Interviewer: The target is the type I-E CRISPR-associated protein Cas6/Cse3/CasE: MFLTRIEVDPMRRKARQLLADPQAMHACVMRACAADESASAEGRVLWRVDQDANRIMLYMVSPWSPHAEELQSQIGWSEGAAVQTADYEPFLKKLHPGQTYAFRLTANPTHVVTEENGAKRRFGHVTEAQQRQWLLDRCEANGFRIRTSDGRGDEPITELVTRDRTIKTFRRKGRPVTITVASFSGALEIMDADLLRSALTNGIGRAKAYGCGLLTLAR

The starting minibinder is: MKKIRVFDLGSLNGESGTNRYVFEIEIDDKIIEVNAYLDSDEDWEKAIIEVYTDDEELKELSEKIAKRALEIQIKTAERILEFLFQ

Modelled complex:
């Protein structure tokens, strides 16, 4: 597994096009990661765009090292090393219960409703409370818990920050696609390293083709 | 018991090079706006915190929450396994 980052130059027309259209970005990411013509790599690539005050970063997790020259030429800065790829496996092997990390996750929180006719339909969670609970319900299955800190008195404060709650609408093969997106940051403790390793490489939740589900850790 | 939720409303690079981070903190149905100003993300502990409330207990609690939230946002923006990219 490989972890890649690129600083995106938003003054480039191609970069702006890809940043505005998750389907177009998906196509770009898949081309960059298609060193092997096997379809088995499909659905194994995670990506996320982080837009912060001073920079825009594209992160990718992939089974093969991406084509760095293509990414650089399309969306990177013309000077310097805009694309960096690292072997993710040494870090993944070091994961151990009891370790703590800061984390970030952009996700597509959804729920399924069974209609009277027995049909199942999927809807996005639209409130922050629903989106927050969606994440909290999935921590154990993904091998972590969100940390708490001391509050006032005996009320613990969950170390979780929500950002960029939005609804994205775009087209795929001429049809409209709508996804509900929320970004989470926080502090986690590892409870099961195998489950967390799987979460880091396979992603959390749906809409992975559209930049959701990539969990990243920081210190 | 208080229910506390923290929202990051974004960050802006200021004209003088001072970064501004904006949080919204919900404490028991009250919404408290907080600005954090700092000259360098490496010095997040020195951020100047402005809390927009007249309740002194909520002000103190909101300052504590905002400093921790700021640390989290800076680390997750700038410190994603930096040593892997050496």

Designer: Every structure here is predicted, and every binding outcome is inferred from those structures rather than measured.

Interviewer: Would I4K+A77P leave the binder binding any differently?

Designer: Yes, far more weakly, by prediction. Binder I4 originally rests against target I157, and A77's backbone hydrogen-bonds to target R55. The variant cannot be placed reliably, so its contacts are unknown. Proline may distort the helix, or lysine may suit the hydrophobic contact poorly.

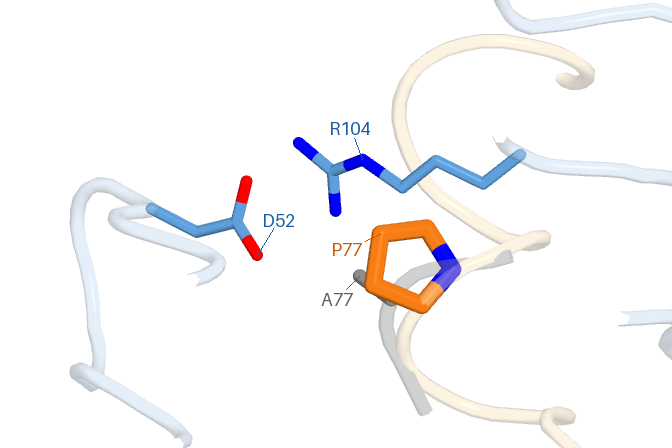
A77P near target D52 and R104, with the old side chain gray, the new one orange and target residues blue. Only one of the repeated predictions is pictured each time, with dashes for its possible hydrogen bonds; only those that persist from model to model count as bonds in the text.

Interviewer: What happens to binding with A69I+F85W?

Designer: It is predicted to stay put, so the working design stands. Binder I69 reaches target V161, which alanine only grazes. W85 covers much the same patch as phenylalanine, including target L3 and R5, but loses a backbone hydrogen bond to target Q84.

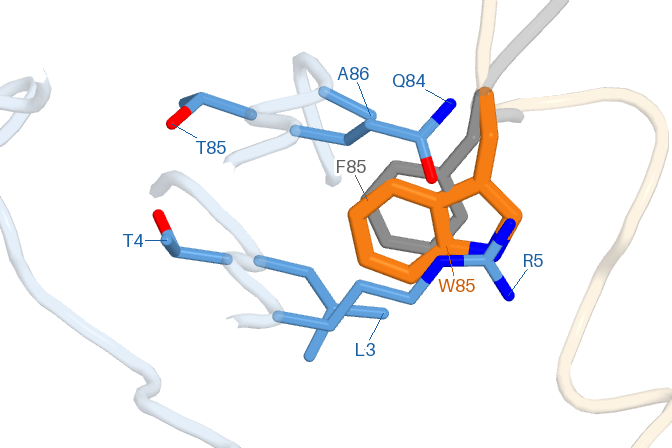
F85W beside target L3, R5 and Q84.

Interviewer: Is binding impaired by R68W+K75F+L84F?

Designer: Yes, predicted binding is severely impaired. The aromatics find new contacts, but W68 forfeits arginine's salt bridge to target E159, and F84 leaves target Y88 and F91. The binder shifts, breaking the backbone hydrogen bond between its V6 and target T162.

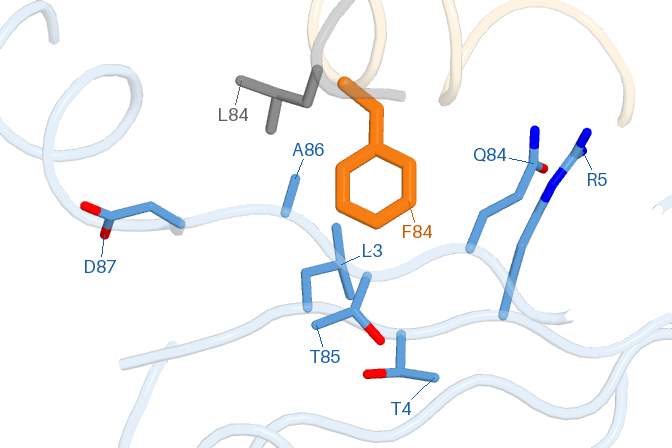
L84F near target L3, Q84, T85 and A86.

Interviewer: Is N13Q+A69R an upgrade?

Designer: No, a large predicted downgrade. Binder position 13 loses its hydrogen bond to target N54. R69 reaches target T158 through V161, but its bulk may displace neighbours: hydrogen bonds to target T162 and S185 disappear.

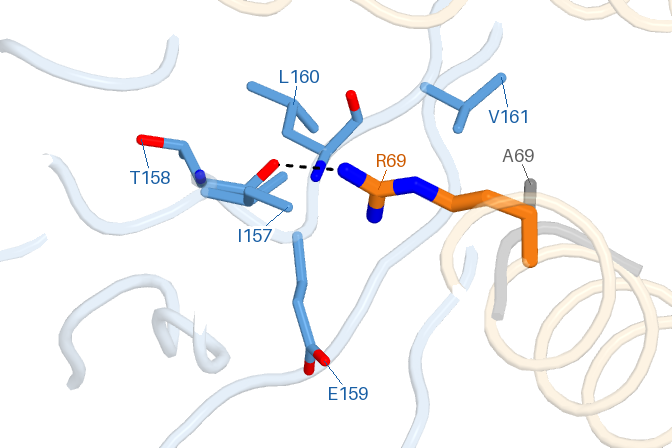
A69R alongside target I157 through V161.

Interviewer: Is V6F+K75S+A77Q predicted to bind more strongly?

Designer: No, it appears weaker. Binder Q77 adds contact with target D52, but S75 gives up target R219. F6 loses valine's contact with target V161 and backbone bond to T162, suggesting the ring fits poorly where the two strands pair.

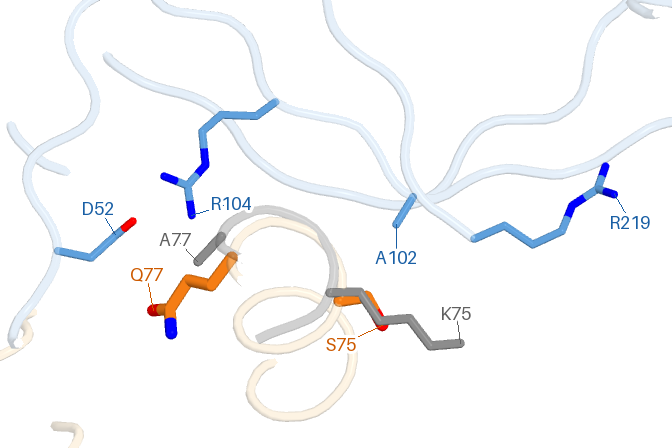
A77Q and K75S with target D52, A102, R104 and R219.

Interviewer: Would K64R+T76V+L84H change binding?

Designer: No, essentially no change is expected. Binder R64 and V76 lose hydrogen bonds to target D150 and R104, respectively, while H84 gains one to target L217's backbone. Valine, shaped much like threonine, still nestles against target A102, F103 and R104.

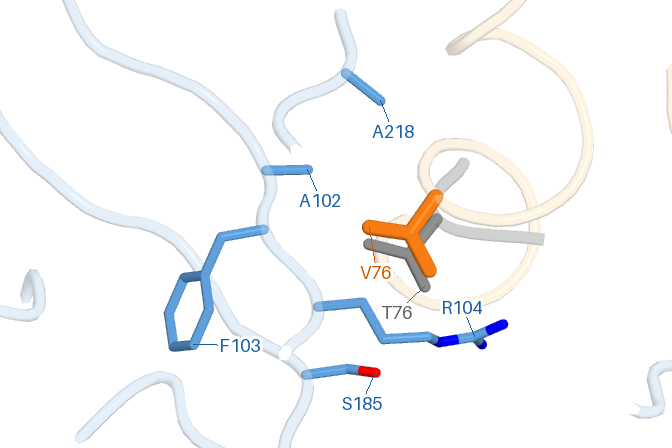
T76V against target A102, F103 and R104.

Interviewer: What happens to binding with D8E+E57H?

Designer: It is predicted to go down. Binder E8 keeps aspartate's contacts, including the salt bridge to target R163. H57 still touches target R152 but lacks glutamate's salt bridge, a plausible cause, though a hydrogen bond to target R55 also goes.

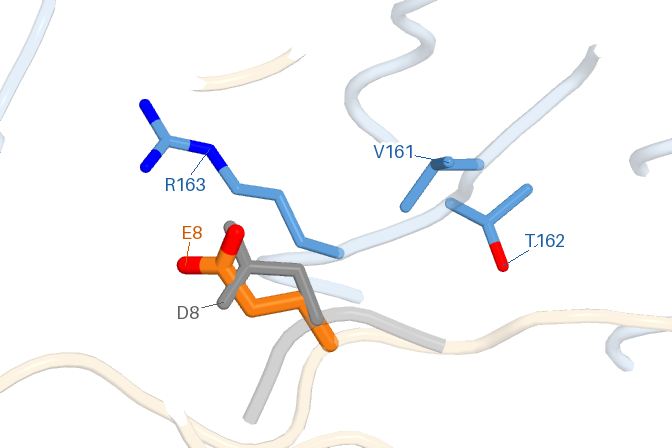
D8E beside target V161, T162 and R163.

Interviewer: Is binding impaired by E57D+L61M+E82N?

Designer: Yes, impaired in the prediction. The shorter D57 loses the salt bridge to target R152, and neutral N82 loses the one to target R5. Binder position 61, previously a marginal contact, finds no lasting partner as methionine.

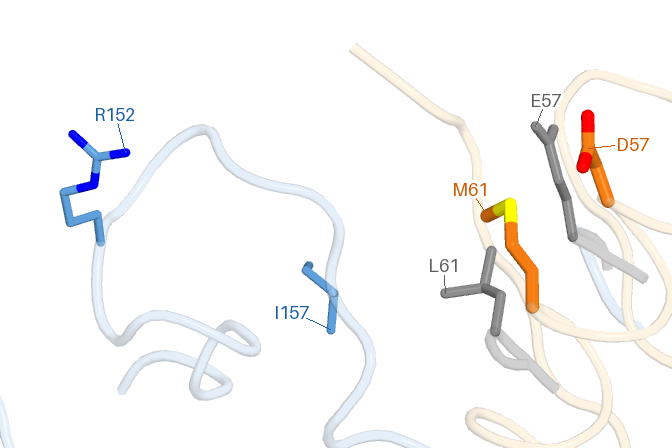
L61M and E57D near target R152 and I157.

Interviewer: Is V6I+S11T+K64R an upgrade?

Designer: Yes, a predicted upgrade, and it becomes the working design. Binder I6 preserves valine's contacts with target V161 and T162. T11 trades a hydrogen bond to target A53 for packing, and R64 releases target D150. Slightly more nonpolar surface may help, but the contacts offer no clear explanation.

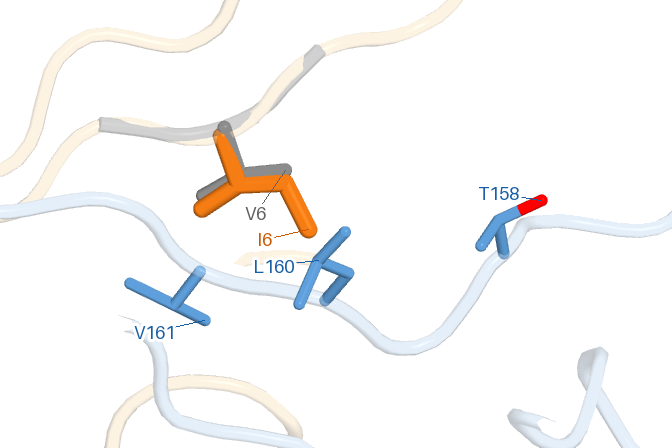
V6I near target T158, L160 and V161.

Interviewer: Is I6V+N13P+L81Y predicted to bind more strongly?

Designer: No, it appears weaker. Binder V6 keeps isoleucine's contacts, and P13 loses only glancing ones. Y81, however, abandons target Y88 and F91 for target R5, R55 and M57, and the binder shifts. Tyrosine may fit leucine's hydrophobic site poorly.

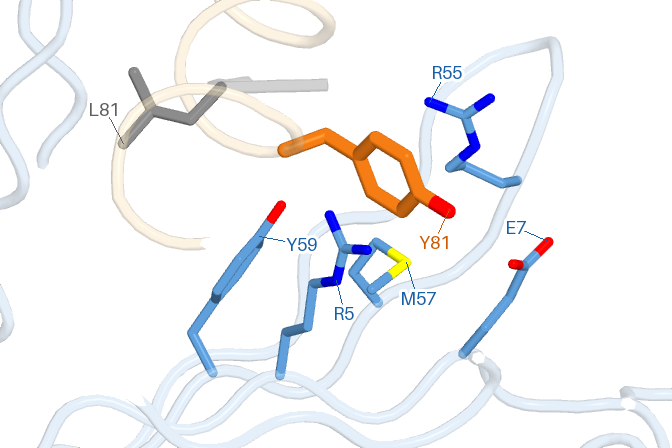
L81Y near target R5, R55, M57 and Y59, with the old binder overlaid on the new pose.

Interviewer: Would R5E+Q73H+L81Y bind any differently from the working design?

Designer: Yes, far more weakly, as modelled. Binder E5 swaps a salt bridge with target E128 for one with R132. H73 loses the hydrogen bond to target S185, and Y81 again leaves target Y88 and F91. Neither step isolates the tyrosine, though.

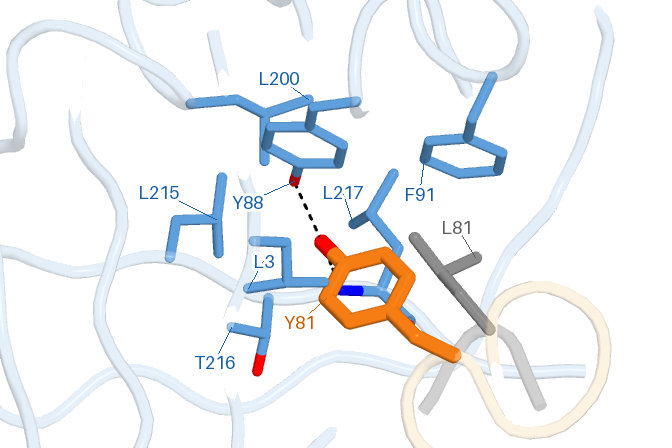
L81Y with target L3, Y88 and F91.

Interviewer: What happens to binding with D8L+F83D?

Designer: It is predicted to go up, and both substitutions carry forward. Binder L8 keeps the backbone bond to target T162 and lies against R163 without the salt bridge, while D83 lets go of target F91. Those losses hardly explain a gain; new hydrogen bonds from binder N19 and Q73 to target N54 and R163 might.

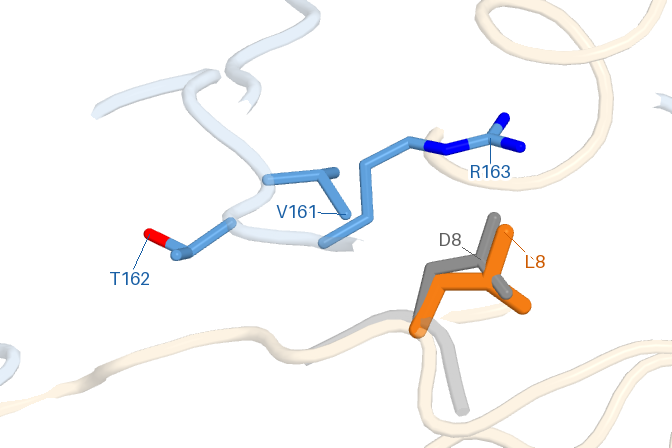
D8L beside target V161, T162 and R163.

Interviewer: Is binding impaired by L8S+A69H+F85E?

Designer: Yes, computed binding falls steeply. Binder H69 gains contact with target E159 through V161, but S8 loses target R163. E85 surrenders phenylalanine's whole patch on target L3, R5 and Q84 through A86, probably because a carboxylate cannot replace a broad nonpolar ring.

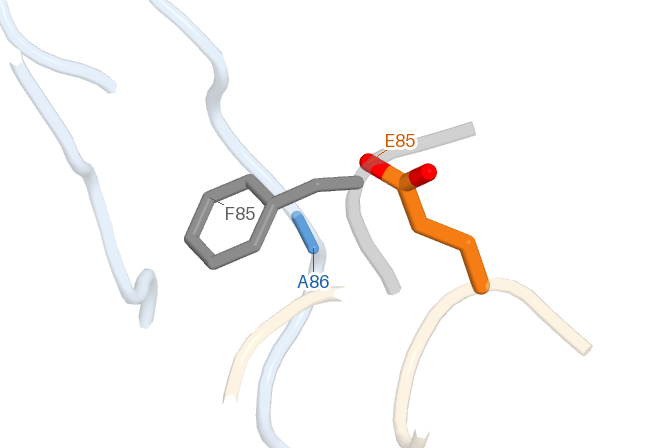
F85E near target A86, with the old binder overlaid on the new pose.

Interviewer: Is E60K+T76I+L81F an upgrade?

Designer: No, a large predicted downgrade. Reversing the charge at binder position 60 removes a salt bridge to target R152, and I76 loses contact with target A102 and the hydrogen bond to R104. F81 keeps leucine's partners and adds target T216 and L217, so extra contacts guarantee nothing.

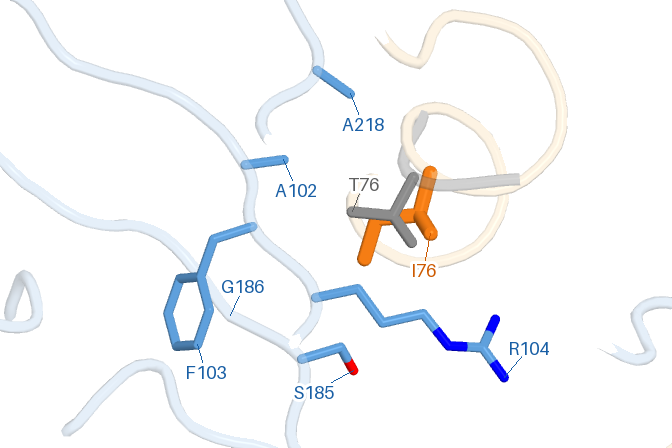
T76I among target A102, F103, R104 and S185.

Interviewer: Is K2Q+I4Y+F7E predicted to bind more strongly?

Designer: Yes, it appears stronger, and all three join the working design. Binder Q2 moves from target E155 to L136 and hydrogen-bonds to T158. Y4 keeps target I157, spreads over E155 and P156, and hydrogen-bonds to R152's backbone. E7 exchanges contact with target E128 for a salt bridge to R165. Any of these could contribute.

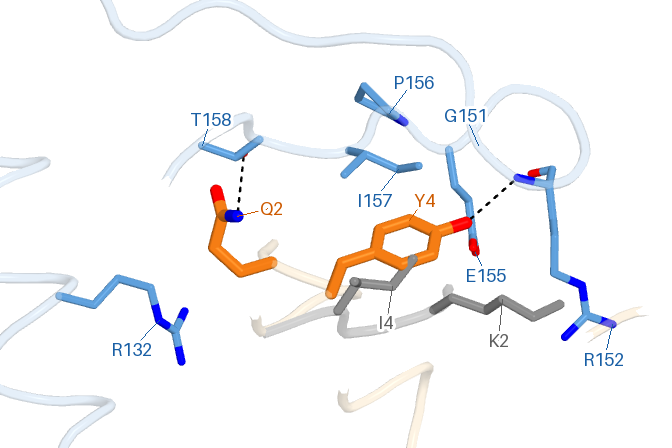
I4Y and K2Q with target R152 and E155 through T158.

Interviewer: Would K3N+Q73E+T76V change binding?

Designer: No, it is predicted to be essentially the same, so these are not kept. Binder N3 turns a contact with target E155 into a hydrogen bond. E73 gains salt bridges to target R104 and R163, perhaps offset by repulsion from target D52. V76 again stays seated without threonine's hydrogen bond.

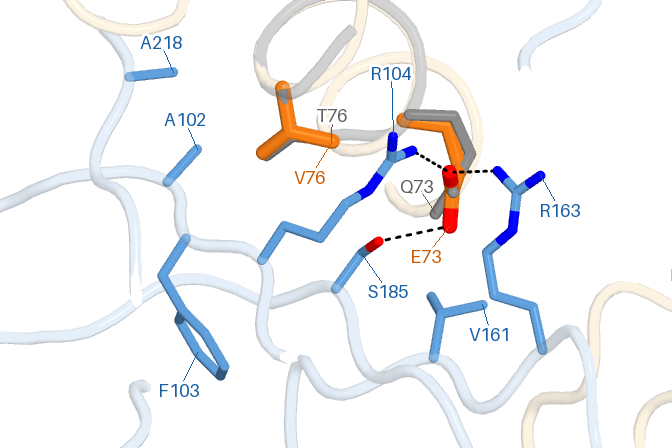
T76V and Q73E near target A102, R104, R163 and S185.

Interviewer: Which design comes out best?

Designer: The one carrying K2Q+I4Y+V6I+F7E+D8L+S11T+K64R+F83D, predicted to bind far better than the start: MQKYRIELLGTLNGESGTNRYVFEIEIDDKIIEVNAYLDSDEDWEKAIIEVYTDDEELKELSERIAKRALEIQIKTAERILEDLFQ

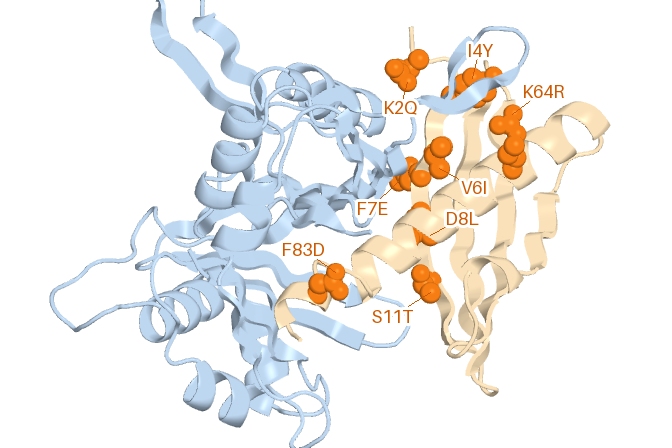
The whole final complex, target pale blue and binder pale orange, with side chains that differ from the start as orange spheres.

Interviewer: What does this target want from a binder?

Designer: Substitutions come in groups here, so individual preferences are inferences. The predictions favor a binder strand paired with target T162, with isoleucine or valine at position 6. The best combination also has tyrosine at 4 over target I157, glutamate at 7 facing target R165, and leucine at 8 against target R163.

Along the binder's helix, they favor glutamates at 57 and 60 near target R152, arginine at 68 for target E159, a hydrogen-bonding partner for target S185 at 73, and compact threonine or valine at 76. In the binder's tail, they favor leucine at 81 against target Y88 and F91, glutamate at 82 for target R5, and an aromatic ring at 85.

Choices to avoid, judging by the variants predicted to be weaker, include phenylalanine at binder position 6, arginine or histidine at 69, proline at 77, tyrosine at 81 and an acid at 85.